Designing a minibinder against a DUF4180 domain-containing protein

The target is a DUF4180 domain-containing protein from Actinomycetes.

Target sequence: MRTETRQGVPLLIVDDDGGALSTPEDAIALIGETYGSDVETIVVPVGRLDAEFLHLRSGIAGEFVQKLVSYGKRLVILGDVTGPVAESSALQAFVAESNRGDHLWFTADLDALDARLRGSGTATEPGADGGVEPTPGPAR

Starting binder sequence: PIKFESLLSDESLEKLIKKGGSYEIFIKLGFDPETASKLAEIISKHPPSTRPFFIRLRILEFYEKNQ

Predicted structure:
């Protein structure tokens, strides 16, 4: 895995190759990799997740994501989830509502992640440009 | 069972948490009182801003399990 800054945001990016990630212990290990840094966003390729991860009834995603969010981390699941979403209305709702927030993002690729990071770190708020005046609100 | 679409947005969940807390949400969805109490306690230990996300996650897990 590697640390990278994209769109001004420090990220921990898990490599495409490796063992399945599923347990709260795996989440703690990822959190540990951010120790002593300003990394608050962890990017995990969907292919690195346990095969049952996106089956919400398994509880695997729930425990994994809860651990990360509890430690102040944002999770980005990177890759194509259209197959699992097509098979589960609960997962479809979860993906849609998660993407409306800041705790968990599902992005198809790094370009989509960059676009999302630009939206959260650029002029999503009026006056976010420091050359004019303070932003009207710190967060929206 | 209650329609989970009405519970999917953070805004809706924040209103319900404010009105009766996460315990009442779980009870209304059919969780047994012991499970509802344990989940509500776990959720209450986290910052208020994270609570709708955790509640939604547990609701969707429960709904899918009982399909």

All structures and binding outcomes described here are computed predictions, not measurements.

The first variant carries the binder mutations L57I and L60Q. Both leucines lie in the binder's fifth helix, where L57 rests on target G62 and F94, and L60 on target A90 and F94. For this variant, the predicted binding affinity declines, and no reliable bound structure emerges. A polar glutamine probably suits this nonpolar patch poorly, although the isoleucine may also contribute. The starting design remains the incumbent, the best design so far and the parent of the next variant.

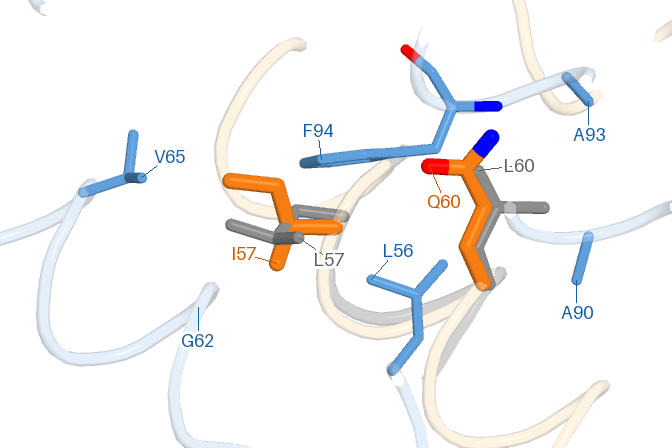
L57I and L60Q near target G62, A90 and F94, with old side chains in gray, new ones in orange and target residues in blue. These views use one predicted model apiece and draw its polar contacts as dashes; some don't hold up in repeat predictions, and the text doesn't count them.

Next come R56N, L57Y and E61Y in the same helix. Binder R56 touches target E97, L57 meets target G62 and F94, and E61 lies against target L56. If we introduce these mutations, the model predicts looser binding and cannot place the binder with confidence. A tyrosine may be too bulky for the space beside target G62.

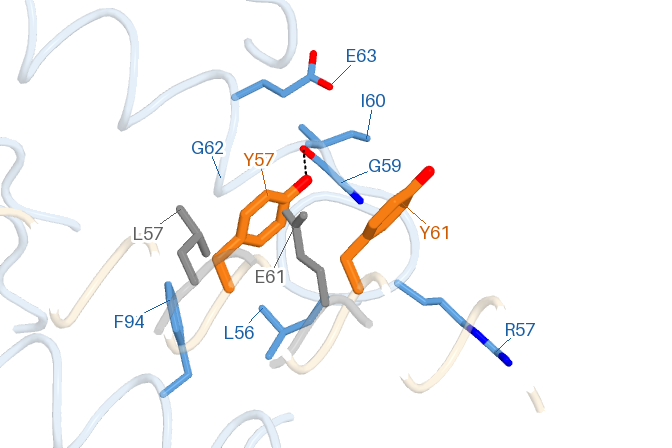
L57Y and E61Y beside target L56, G59, G62 and F94.

S9N alters a loop residue with no lasting target contact, while K65Y replaces a fifth-helix lysine lying against target R57. This variant shows poorer predicted binding. Its placement is uncertain, so the contacts offer no explanation.

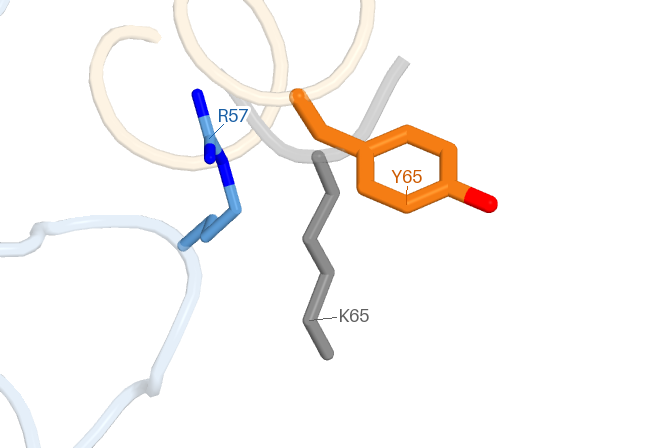
K65Y next to target R57.

K3S changes a loop residue with no stable contact, and E64D shortens an acidic side chain near the end of the fifth helix. Binder E64 packs against target L56 and R57 and hydrogen bonds to their backbone and to target S88. For this variant, the predicted affinity improves greatly, making it the incumbent. D64 keeps the backbone bonds, gives up target S88 and touches target A90. Elsewhere, binder F53 gains target S98 and binder L60 leaves target A90. Aspartate plausibly holds the same backbone with less flexibility to lose on binding, though its effect cannot be separated from that of K3S.

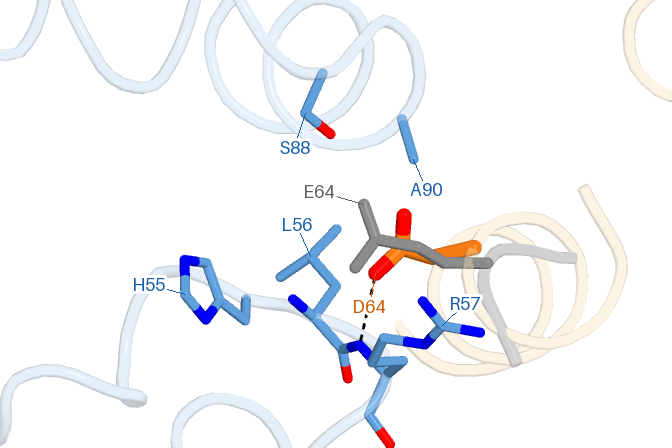
E64D among target L56, R57, S88 and A90.

The following variant pairs R51K with F53I. Binder R51 sits in a loop without a steady partner, while F53, in the fifth helix, contacts target V65, F94, S98, H103 and L104. If we introduce both, the prediction is tighter binding, and they are carried forward. K51 now lies on target V69 and H103, and I53 keeps H103 and L104. Binder R56, L60 and E61 gain contacts with target F94, A90 and G59 respectively, although R56 loses a salt bridge to target E97 and D64 lets go of target L56. The smaller residue at 53 may let the helix settle differently while the lysine extends the interface.

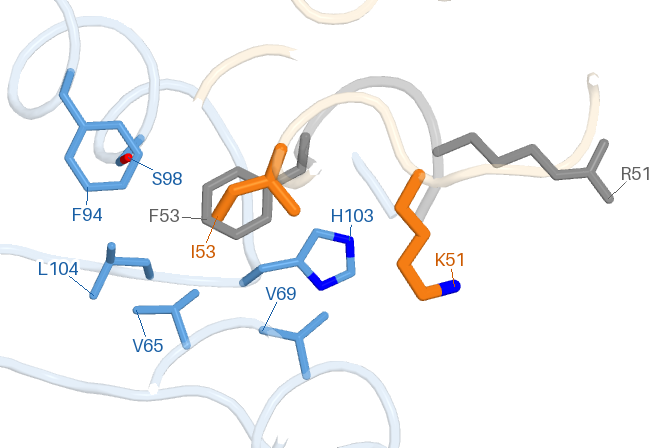
R51K and F53I near target V69, F94, H103 and L104.

L8W enlarges a first-helix residue that only grazes target A93 and E97, and I53L reshapes the side chain resting on target H103 and L104. This variant shows much poorer predicted binding. L53 touches target V69, F94 and H103 but loses L104, while W8 merely brushes target E97. Binder F4 and D64 gain contacts with target A93 and L56 respectively, so added contacts do not guarantee improvement. The loss of target L104 or the bulk of tryptophan could be responsible.

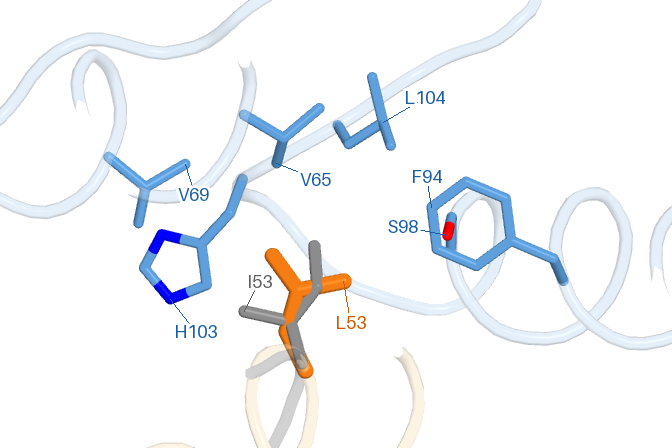
I53L among target V69, F94, H103 and L104.

Consider now K51H with D64Q. Binder K51 lies on target V69 and H103, while D64 touches target A90 and holds target R57 by both a backbone hydrogen bond and a salt bridge. For this variant, the predicted affinity declines sharply, leaving no dependable model of the complex. Neutral glutamine cannot form the salt bridge, which is likely part of the cost.

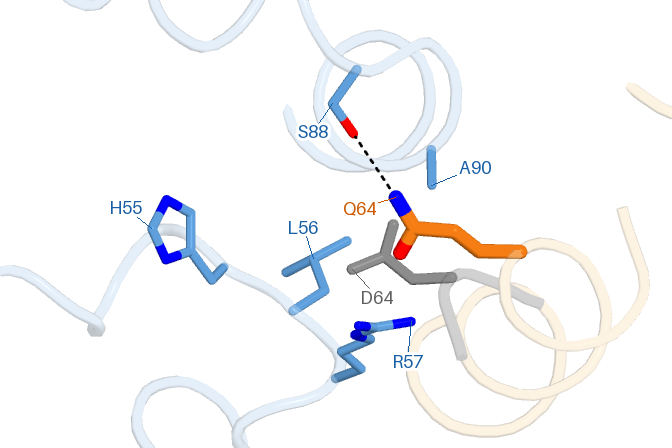
D64Q beside target L56, R57 and A90.

In the L8P, L57V variant, one mutation replaces the leucine skimming target A93 and E97, and the other shortens the leucine packed against target G62, V65 and F94. If we introduce the pair, we see far looser predicted binding and no well-defined docking. Proline lacks a backbone amide hydrogen and may disrupt the first helix, but this comparison cannot apportion the loss.

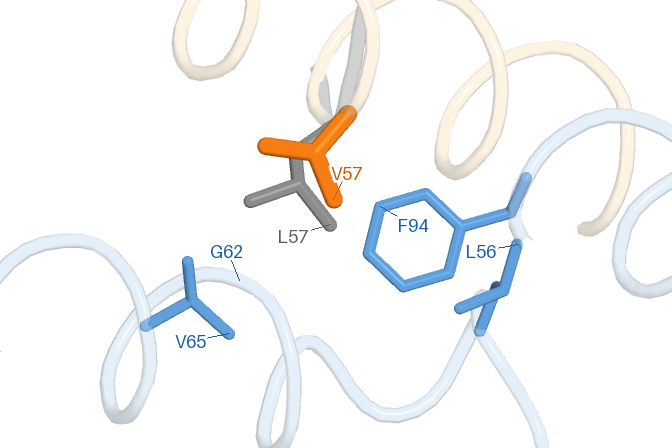
L57V near target G62, V65 and F94.

I53R and D64N change the isoleucine on target H103 and L104 and the aspartate paired with target R57. This variant shows much poorer predicted binding, and its position on the target is unresolved. Arginine brings charge to a largely nonpolar patch, while asparagine keeps the size of aspartate without its charge. Either could account for the result.

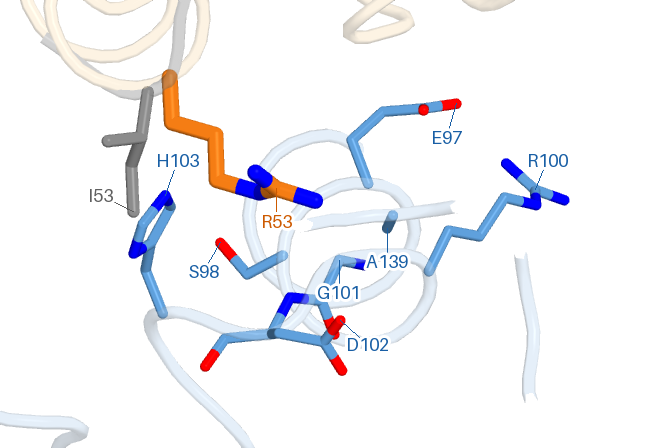
I53R, overlaid on the earlier design's pose, near target E97, S98 and H103.

E61L replaces a glutamate touching target G59, and D64E returns the partner of target R57 to its original length. For this variant, the computed affinity falls steeply, with no trustworthy bound arrangement. Position 64 keeps its charge, which suggests that reach also matters there, unless the loss comes mainly from E61L.

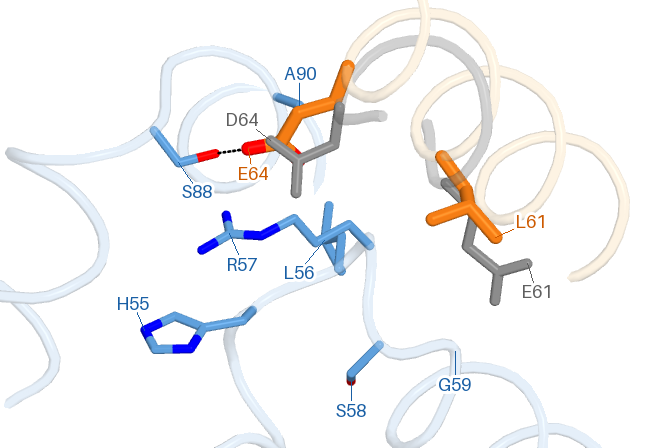
E61L and D64E beside target R57, G59 and A90.

The combination I53W, E61I and D64I alters the binder's contacts with target H103 and L104, with G59, and with R57 and A90, respectively. If we introduce all three, much looser binding is expected, and the model finds no convincing fit. Tryptophan may crowd its site, and an isoleucine side chain at 64 can supply neither hydrogen bond nor salt bridge.

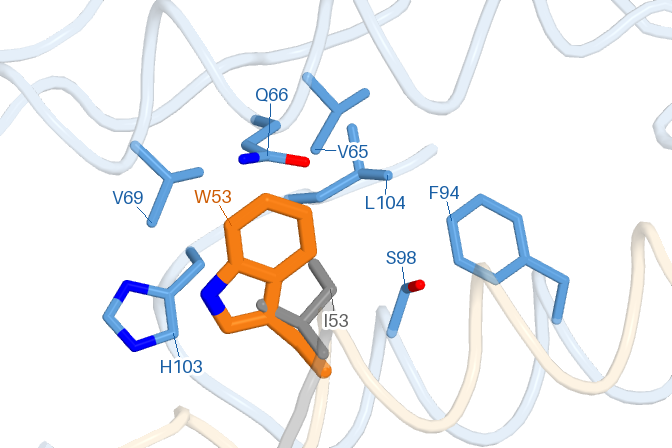
I53W, overlaid on the earlier design's pose, among target V65, F94, H103 and L104.

F54L and L57V trim two nonpolar residues of the fifth helix. Binder F54 lies on target Q66 and V69, and L57 on target G62, V65 and F94. This variant shows better predicted binding and becomes the incumbent. L54 keeps its partners and adds target V65, which V57 relinquishes. Binder I53 also reaches target V65, and binder R58 meets target G62. Smaller side chains may let the helix sit closer. Since valine is accepted here, the earlier loss with L8P and L57V probably owes more to the proline, unless V57 needs L54 beside it.

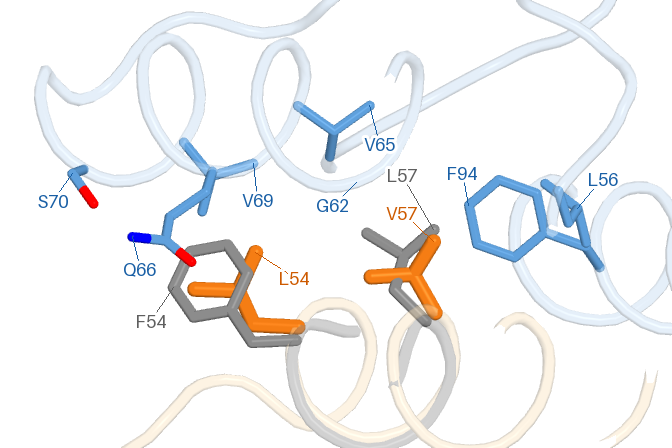
F54L and L57V near target G62, V65, Q66, V69 and F94.

Next are D10E, V57S and Y63A. Binder D10, in the second helix, lightly touches target G101. In the fifth, V57 packs against target G62 and F94, and Y63 grazes target S89 and A90. For this variant, the predicted affinity declines greatly, and the binder has no reliable placement. Serine probably offers too little nonpolar surface to target F94, though the other mutations may share the blame.

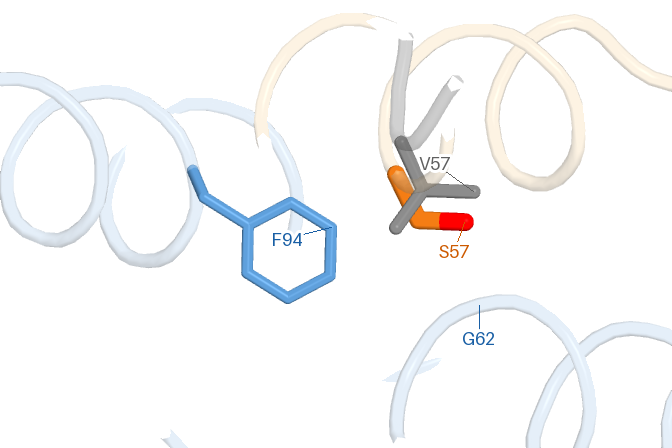
V57S beside target G62 and F94.

S9T, K51Q and R56Y replace a serine brushing target E97, the lysine on target V69 and H103, and the arginine on target F94 and E97. If we introduce them, the model gives far looser binding. T9 has no steady contact, Q51 keeps the lysine's partners, and Y56 adds target A93. However, binder I53 loses target V65, H103 and L104, and binder E14 comes close to the like-charged target E97. Lost packing and charge repulsion plausibly outweigh the tyrosine's new contact.

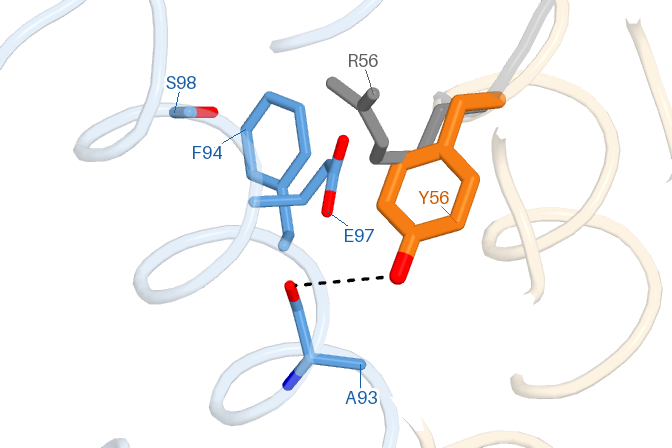
R56Y near target A93, F94 and E97.

With I53N, L60E and D64N, the residues replaced are I53, on target V65, F94, H103 and L104; L60, on target L56, A90, A93 and F94; and D64, paired with target R57. This variant shows much poorer predicted binding and yields no credible complex. Burying polar groups in both nonpolar patches is probably costly, as is removing the charge at 64.

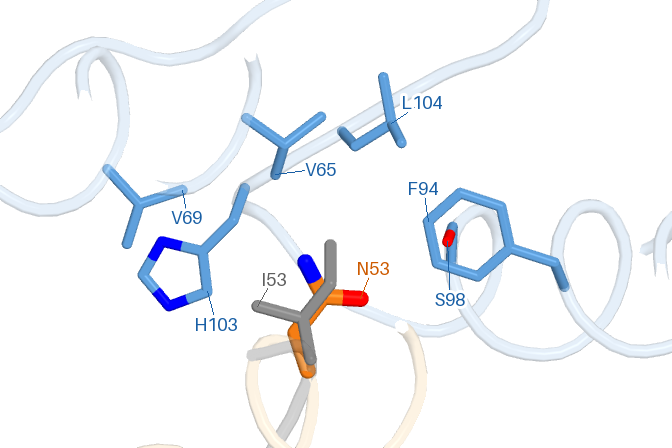
I53N, overlaid on the earlier design's pose, among target V65, F94, H103 and L104.

E5H replaces a first-helix glutamate that sits near the similarly negative target E97. It comes with E34K in the fourth helix and I55A in the fifth, at positions lacking steady target contacts. For this variant, the predicted affinity improves, and all three mutations are kept. H5 packs against target A93 and E97 and hydrogen bonds to E97, while K34 and A55 still have no steady partner. Exchanging repulsion for a hydrogen bond is the likeliest reason, although E5H is not tested alone.

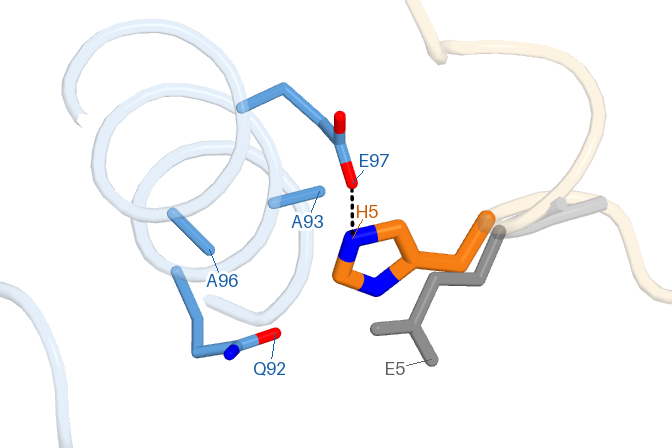
E5H beside target A93 and E97.

This incumbent is the best design overall, with far better predicted binding than the start. It carries K3S, E5H, E34K, R51K, F53I, F54L, I55A, L57V and E64D.

Final binder sequence: PISFHSLLSDESLEKLIKKGGSYEIFIKLGFDPKTASKLAEIISKHPPSTKPILARVRILEFYDKNQ

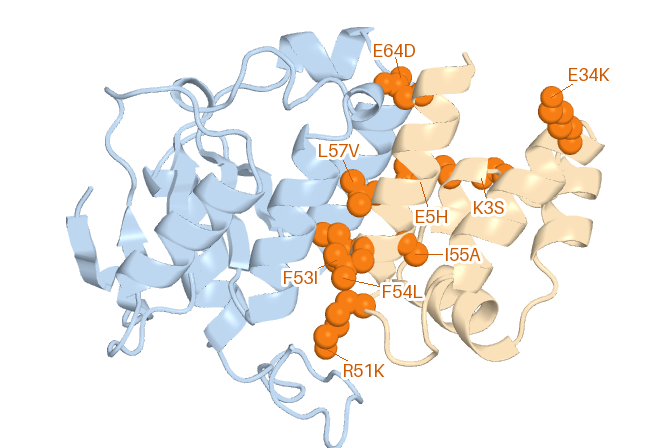
The final complex, with the target in pale blue, the binder in pale orange and side chains that differ from the start as orange spheres.

The predictions favor a binder whose fifth helix presents modestly sized aliphatic side chains. Binder I53, L54, V57 and L60 together cover a target surface that includes G62, V65, V69, A90, F94, H103 and L104. Around this core, they favor a short acidic residue at 64 to hold target R57, and a hydrogen-bonding residue such as histidine at 5 opposite target E97. The best design also has K51 on target V69 and H103, R56 on target F94 and E97, E61 on target G59 and K65 on target R57. Binder R58, never varied, forms a salt bridge with target E63 and a hydrogen bond with target Q66.

The predictions disfavor polar or charged residues at binder positions 53, 57 and 60, new aromatic residues at 53, 56, 57, 61 or 65, replacement of D64, proline in the first helix, and acidic side chains near target E97. Shape may matter as much as polarity, since even the variant with leucine in place of I53 fares much worse. Because every variant combines mutations, these preferences are inferences from the overall pattern.